A lone histidine sat in a short loop at the binding site of small ribosomal subunit protein bS20 from Rhodopseudomonas palustris. Around it lay a hydrophobic patch and helices rich in arginine and lysine. The binder was an antibody Fv. All structures and outcomes here were computed predictions, not measured in the laboratory.

Target sequence: MANTTSAKKATRKIARRTIVNKSRRTQMRGAVRTVEEAIAKGDRDAAVKAMTRCEPELMQAAQRNIIHRNAASRKVSRLTQKIAKLAK

Starting Fv: VH: QVQLQQSGPRLVRPSQTLSLTCAISGDSVSSTSADWSWIRQSPSRGLEWLGRTQYYSRWGDDYAVSVKSRITVNPDTSRNQFTLQLNSVTPEDTALYYCARIYAPEYSVTEIFDYWGQGTLVTVSS VL: QSALTQPASVSGSPGQSITISCTGTSSDGGGYYDVSWYQQHPDKAPKVLLYEDDERASGVSSRFSGSKSGNTASLTISGLQAEDQADYHCSSPNSRNGEVFGGGTKLTVL

Backbone model:
């Protein structure tokens, strides 16, 4: 099955893509984490600032098929609603 | 501790509407952190996600394609519960029905079914 | 509707490691996105084990681990125990904002 030159090349391409996608997921999770930590502290200004980075990260992840576009949109909406509930 | 308690009839005739209710304790059906869903299980099809609450959805794809013409999932904030309505049932809708919470773990975008009801076996038969 | 393909059954002896595969078969998102794993004992509702391919849910033993390469996700159970005998289901989002489950794998502990 994976004993031909073509099969070995395809195996290396799949491995490289897996590593890149893991890095992209880690970056997306970090952006979400920053927003959620600010929300947990009740710091609306920090949460709003963190969200300006987080939303593009979520949308880019959706464009790259790391997550489904509707999952990205739903997460943005929920984080925005949580930020809106923080004291002004 | 979140708990989901199901209720509803266990026998439904073909062409009628299957209606099930899932009562929530330890969380709110109106929570901004969760959606509420129905999943069914049969020997021939395994686990099959059916849909999620429409209360907070604006994305149009909250129901499985296989049932989307016949299904409605509605929250009831006054009773802290949500319902499944599946119209025009046939014997192929015979299954064990579960309600479940959809929730993204801390710092995650991935949503999981982390709390489930006890299950209701619904038979569709004359 | 896309399908996630799992083996119908796997078996192992206590102390062994076993692996259950979950392979997506379409661009509709089955197995292409993050994969979650659920354990289901007889007459019980499923219980989440893993999400995001390899993240363990709270309280889940480190004997359960996950990986994914391309459209194939794997659940590995090390140090197999009698209580691991159950059905295992993978799941993943699909392109229609829903969830797809694999057909399930019955694990028998010999």
């Amino acid at each position: 099955m994976a004993n031909t030159t073509s099969a070995k090349k395809a195996t290396r391409k799949i491995a490289r893509r897996t590593i890149v996608n893991k890095s992209r997921r880690t970056q997306m999770r970090g952006a979400v984490r920053t927003v959620e930590e600010a929300i947990a502290k009740g710091d609306r200004d920090a949460a709003v600032k963190a969200m300006t980075r987080c939303e593009p990260e979520l949308m880019q992840a959706a464009q790259r098929n790391i997550i489904h576009r509707n999952a990205a949109s739903r997460k943005v909406s929920r984080l925005t609603q949580k930020i809106a509930k923080l004291a002004k | 501790q979140v708990q989901l308690q199901q209720s509803g009839p266990r026998l439904v005739r073909p062409s009628q509407t299957l209606s099930l209710t899932c009562a929530i304790s330890g969380d709110s059906v109106s929570s901004t952190s969760a959606d509420w869903s129905w999943i069914r299980q049969s020997p021939s099809r395994g686990l099959e996600w059916l849909g999620r609450t429409q209360y907070y959805s604006r994305w149009g794809d909250d129901y499985a394609v296989s049932v989307k013409s016949r299904i409605t999932v509605n929250p009831d904030t006054s009773r802290n519960q949500f319902t499944l309505q599946l119209n025009s049932v046939t014997p192929e809708d015979t299954a064990l029905y579960y309600c479940a919470r959809i929730y993204a773990p801390e710092y995650s975008v991935t949503e999981i079914f982390d709390y489930w009801g006890q299950g209701t076996l619904v038979t569709v038969s004359s | 509707q896309s399908a996630l393909t799992q083996p119908a059954s796997v078996s192992g002896s206590p102390g062994q490691s076993i692996t259950i595969s979950c392979t997506g078969t379409s661009s509709d998102g089955g197995g292409y996105y993050d994969v979650s794993w659920y354990q289901q004992h007889p007459d019980k509702a499923p219980k989440v084990l893993l999400y995001e391919d390899d993240e363990r849910a709270s309280g889940v033993s480190s004997r359960f681990s996950g990986s994914k390469s391309g459209n194939t996700a794997s659940l590995t159970i090390s140090g197999l125990q009698a209580e691991d005998q159950a059905d295992y289901h993978c799941s993943s989002p699909n392109s229609r904002n829903g969830e797809v489950f694999g057909g399930g794998t019955k694990l028998t502990v010999l």

HC and LC mark the binder's heavy and light chains, and residues without a chain label belong to the target. Numbering is sequential along each chain, following no antibody scheme. The parent means the best design at each point.

Initially, HC Val109 rested on the hydrophobic patch, LC Tyr33 lay against the His68 loop, and several binder carboxylates paired with target arginines.

## Mutant 1

HC Arg52Gln/Val109Leu with LC Glu55Ala ranked far worse than the starting design. In the parent, HC Val109 contacted Met28, Leu58, Ile67 and Lys75, HC Arg52 sat near the like-charged Arg74 and Arg78, and LC Glu55 grazed Arg29. The mutant could not be placed reliably, leaving the cause unknown.

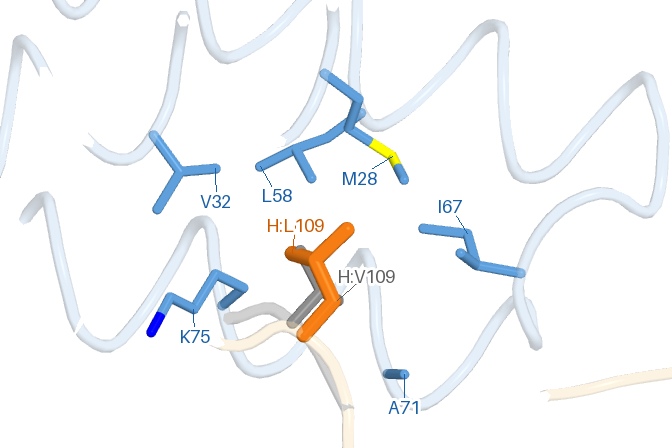
HC Val109Leu is shown near Met28, Leu58 and Ile67, with the old side chain gray, the new one orange and target residues blue. The close-ups each come from a single predicted structure, whose polar contacts are dashed; only those that persist from model to model count as bonds in the text.

## Mutant 2

LC Gly31Arg/Pro93Val was strongly favored by the calculation and became the parent. Neither original residue had made steady contact, whereas LC Arg31 now lay against Asn65 and LC Val93 against His68. HC Trp59 also gained a backbone hydrogen bond to Asn70. Fuller coverage of the target loop probably helped, although the two substitutions were not tested separately.

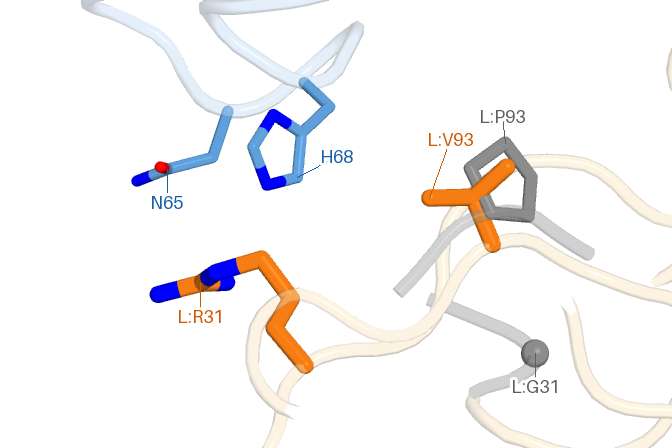
LC Gly31Arg/Pro93Val is shown beside Asn65 and His68.

## Mutant 3

HC Ala34Ser with LC Arg31Gly/Ser95Asp ranked worse. The binder adopted a different pose, in which LC position 95 left the edge of His68 for a salt bridge with Arg33. That pairing apparently did not repay the loss of LC Arg31's contact with Asn65 and HC Ala34's backbone hydrogen bond to Arg78.

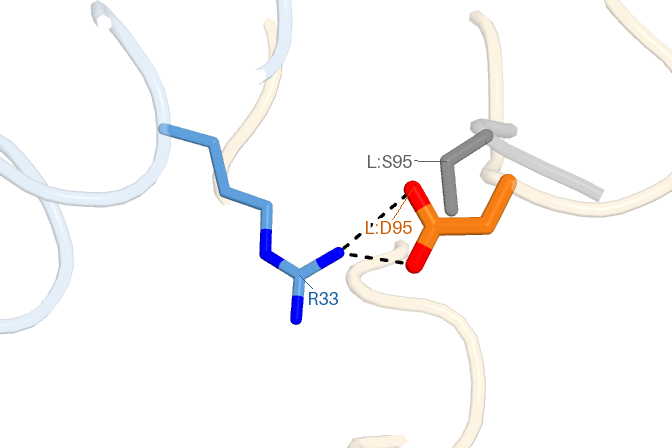
LC Ser95Asp is shown near Arg33, with the old binder laid onto the new pose.

## Mutant 4

The calculation disfavored HC Tyr107Trp/Val109Leu, both in CDR-H3. Tryptophan kept Arg33 and Glu36 and added Val32, but leucine retained only Met28 and Ile67, losing Ala71 and Lys75. Between them, HC Ser108 lost its backbone hydrogen bond to Lys75, suggesting that the larger side chains had unseated this loop.

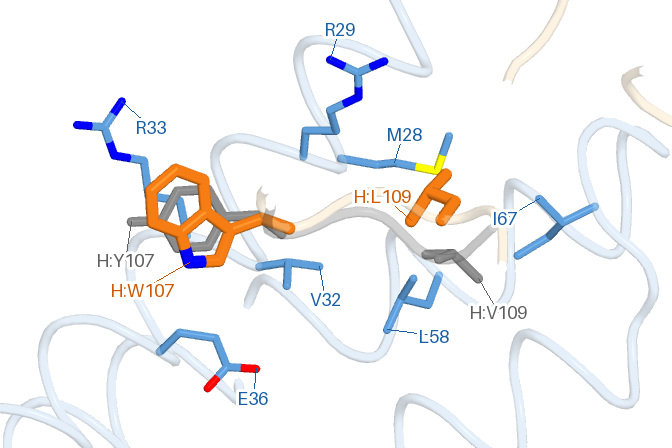
HC Tyr107Trp/Val109Leu is shown with Met28, Val32, Arg33, Glu36 and Ile67.

## Mutant 5

HC Ala34Trp/Asp35Glu with LC Tyr33Ser ranked far worse and gave no dependable pose. Both HC positions had engaged Arg78, while LC Tyr33 had spanned Asn65 through His68. Serine could hardly replace a ring's surface, though the added HC bulk may also have mattered.

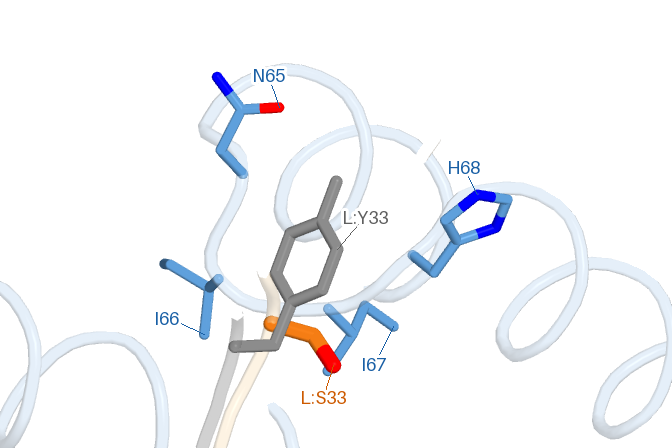
LC Tyr33Ser is shown beside Asn65, Ile66, Ile67 and His68.

## Mutant 6

HC Ser57Leu/Tyr107Arg was strongly disfavored. HC position 57 made no lasting contact in either form. The new arginine still lay against Arg33, as tyrosine had, but brought positive charge close to both Arg29 and Arg33, making repulsion a likely explanation.

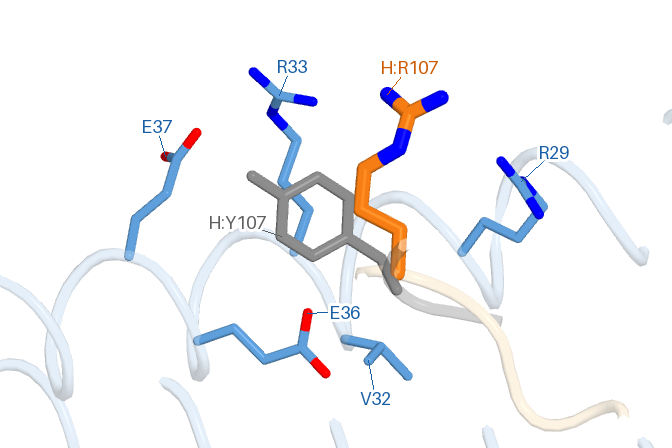
HC Tyr107Arg is shown among Arg29, Arg33 and Glu36.

## Mutant 7

HC Ser33Glu/Arg52Gly/Val109Met ranked far below the parent. Glutamate turned a hydrogen bond with Lys82 into a salt bridge, and glycine removed a positive charge near Arg74. However, methionine traded Ile67, Ala71 and Lys75 for Leu58, and HC Trp59 lost contacts with Asn70, Ser73 and Arg74. Poorer packing may have outweighed the better charge match.

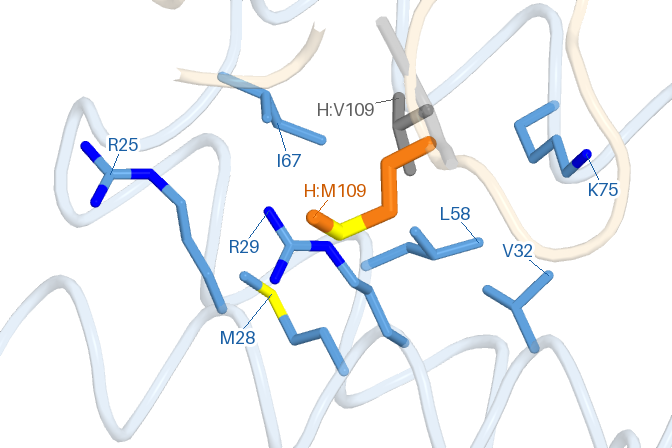
HC Val109Met is shown with Met28, Leu58, Ile67 and Lys75.

## Mutant 8

HC Ser108Glu with LC Asn94Gln was strongly disfavored by the calculation. The glutamate formed a salt bridge with Arg29, but serine's backbone hydrogen bond to Lys75 disappeared, as did the pairing of LC Asp54 with Lys22. LC position 94 only brushed His68 either way. The new charge pair seemingly cost more than it supplied.

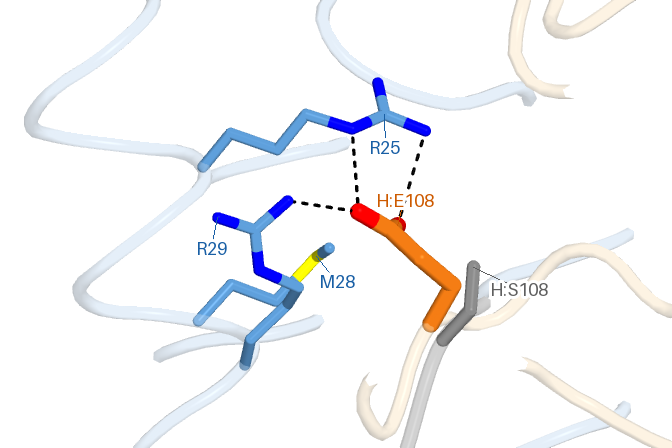
HC Ser108Glu is shown near Arg25, Met28 and Arg29.

## Mutant 9

HC Tyr56His/Tyr107Gln with LC Tyr33Asn ranked far worse, with no trustworthy placement. HC Tyr56 had merely grazed Gln81, but HC Tyr107 had covered Arg33 and Glu36, and LC Tyr33 the His68 loop. Exchanging those two rings for smaller amides plausibly removed important packing.

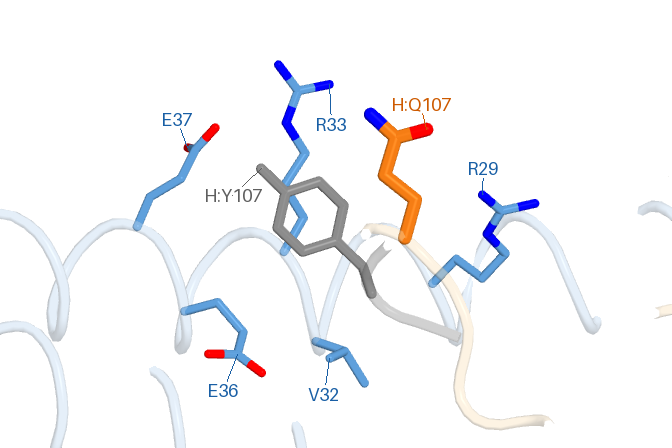
HC Tyr107Gln is shown near Arg33 and Glu36, with the mutant laid onto the parent's pose.

## Mutant 10

LC Tyr51Arg/Glu52Asp was heavily disfavored. In CDR-L2, glutamate had bridged both Arg25 and Arg29, whereas the shorter aspartate reached only Arg29. The neighboring framework arginine lost tyrosine's faint contact with Arg29, and farther away HC Asp61 let go of Arg74. Shorter reach and extra positive charge could both have contributed.

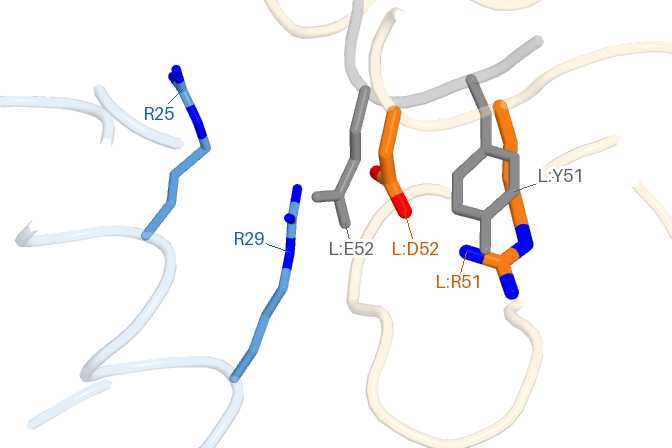
LC Tyr51Arg/Glu52Asp is shown beside Arg25 and Arg29.

## Mutant 11

HC Ser33Asp/Arg58Lys/Glu106Arg ranked better, and all three substitutions were carried forward. In CDR-H1, aspartate replaced serine's hydrogen bond to Lys82 with packing and a salt bridge. HC position 58 remained without steady contact, and HC Arg106 only skimmed Arg29 and Glu36. Elsewhere, HC Tyr107 gained a hydrogen bond to Glu37, while LC Asp34 lost Arg25. The Lys82 pairing was a plausible source of the gain, but no mutant isolated it.

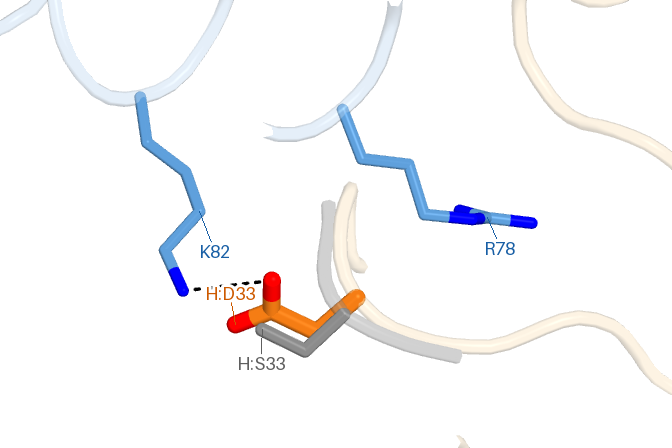
HC Ser33Asp is shown with Arg78 and Lys82.

## Mutant 12

HC Tyr56Phe/Asp61Ile ranked about level with the parent, which was retained. Where tyrosine had grazed Gln81, phenylalanine settled against Arg74, Ser77 and Arg78. Isoleucine gave up aspartate's hydrogen bond to Asn70 and salt bridge with Arg74, and HC Trp59 lost Asn70 and Ser73. Gains and losses within CDR-H2 appeared to cancel.

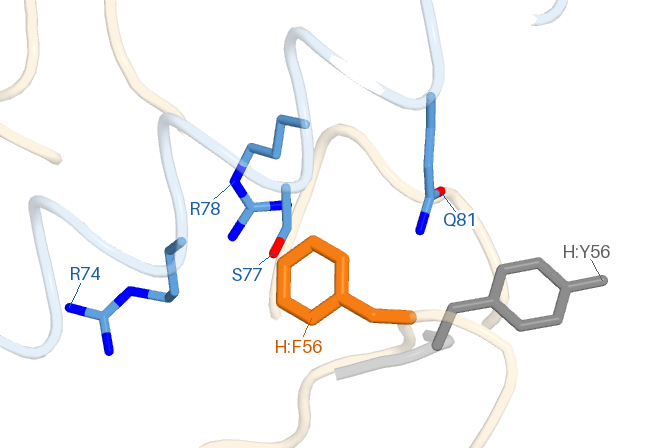
HC Tyr56Phe is shown among Arg74, Ser77, Arg78 and Gln81.

## Mutant 13

HC Thr32Gln/Glu111Tyr with LC Arg31Gln ranked much worse. HC Gln32 added a hydrogen bond to Gln81, and LC Gln31 stayed against Asn65. The tyrosine touched Arg74 and hydrogen-bonded to Arg78, but could not reproduce glutamate's salt bridge with Arg74. Losing that charge, along with several HC Trp59 contacts, may explain the drop.

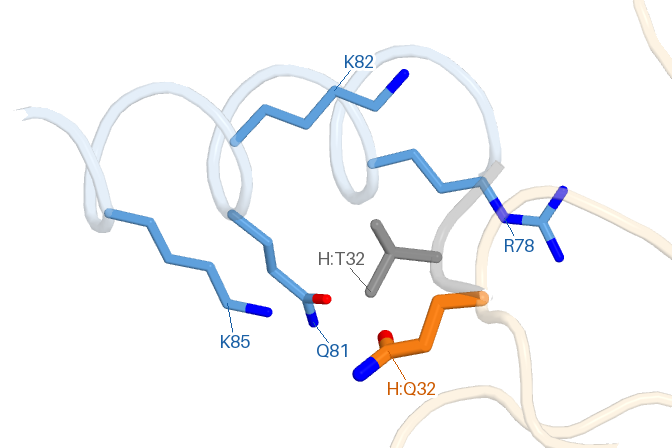
HC Thr32Gln is shown near Arg78, Gln81, Lys82 and Lys85.

## Mutant 14

HC Asp33Ile/Asp35Glu/Ser108Asp gave a mutant that the calculation strongly disfavored. Isoleucine forfeited the Lys82 salt bridge, and the longer acid at HC position 35 switched from Arg78 to Arg74. HC Asp108 paired with Arg29 while keeping the backbone bond to Lys75, so the CDR-H1 changes seemed the likelier cause.

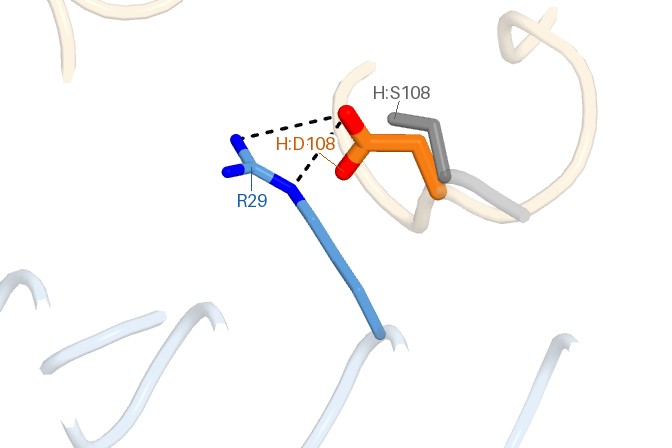
HC Ser108Asp is shown beside Arg29.

## Mutant 15

HC Arg106Pro with LC Tyr33Leu/Asn94Tyr ranked worse. HC position 106 remained marginal, and LC position 94 went from brushing His68 to resting on it. Leucine, however, kept none of LC Tyr33's contacts from Asn65 to His68, suggesting that hydrophobicity alone could not replace the broad ring.

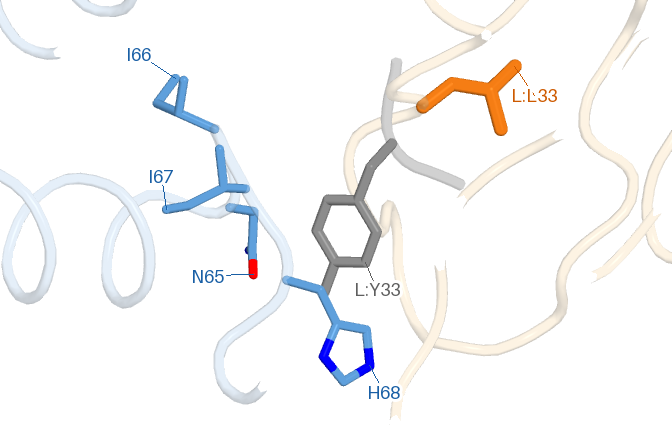
LC Tyr33Leu is shown with Asn65, Ile66, Ile67 and His68.

## Mutant 16

HC Ala34Tyr/Arg52Tyr was strongly disfavored. HC position 34 scarcely reached Arg78 before or after. HC Arg52 had packed against Arg74 despite their like charges, whereas tyrosine hardly met it, and HC Trp59 lost Asn70 and Ser73. The new rings may have disturbed the local fit, although similar HC Trp59 losses were tolerated in mutant 12.

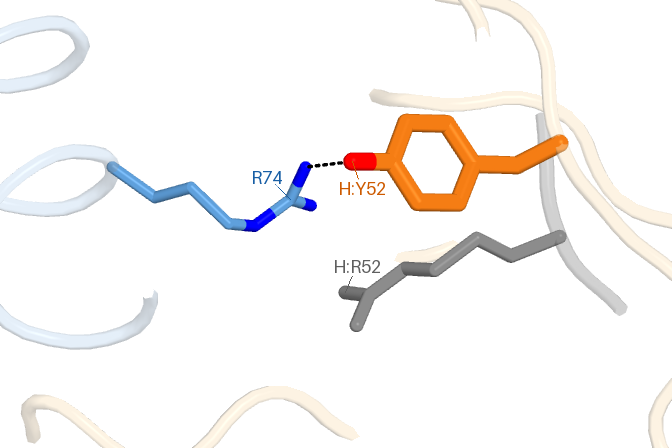
HC Arg52Tyr is shown beside Arg74.

## The final design

Mutant 11 was the best design overall and ranked far better than the start. It carried HC Ser33Asp/Arg58Lys/Glu106Arg and LC Gly31Arg/Pro93Val, and its interface was predicted with confidence.

Final Fv: VH: QVQLQQSGPRLVRPSQTLSLTCAISGDSVSSTDADWSWIRQSPSRGLEWLGRTQYYSKWGDDYAVSVKSRITVNPDTSRNQFTLQLNSVTPEDTALYYCARIYAPRYSVTEIFDYWGQGTLVTVSS VL: QSALTQPASVSGSPGQSITISCTGTSSDGGRYYDVSWYQQHPDKAPKVLLYEDDERASGVSSRFSGSKSGNTASLTISGLQAEDQADYHCSSVNSRNGEVFGGGTKLTVL

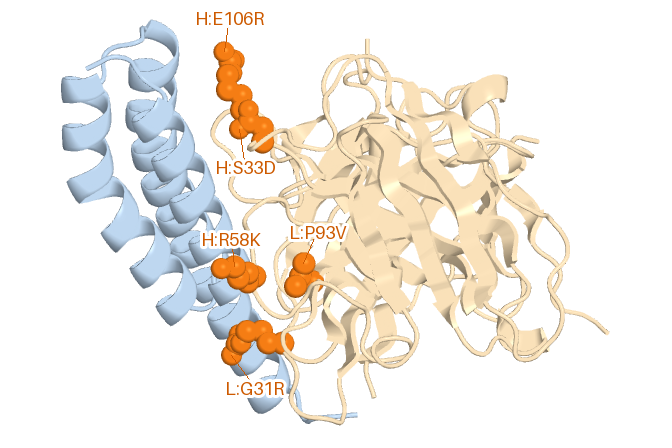
The whole final complex is shown with the target pale blue, the binder pale orange and side chains that differ from the start as orange spheres.

The predictions favored carboxylates of suitable length facing the basic helices. HC Asp33 met Lys82, HC Asp35 met Arg78, and HC Glu111 met Arg74, as did the more replaceable HC Asp61. LC Glu52, LC Asp53 and LC Asp54 paired with Arg29, Arg25 and Lys22, respectively.

They also favored close packing: a compact valine at HC 109 on the Met28 and Ile67 patch, a small serine at HC 108 with its backbone bond to Lys75, and tyrosine at HC 107 across Arg33, Glu36 and Glu37. HC Trp59 and HC Arg52 packed around Arg74. The His68 loop was best served by aromatic LC Tyr33, together with the long LC Arg31 and the nonpolar LC Val93.

The changes to avoid, all judged in combination with others, were longer side chains at HC 109, positive charge at HC 107, replacement of HC Arg52 or LC Tyr33, and altered acid length at HC 35 or LC 52. In these predictions, a new salt bridge seldom made up for disturbing the contacts already in place.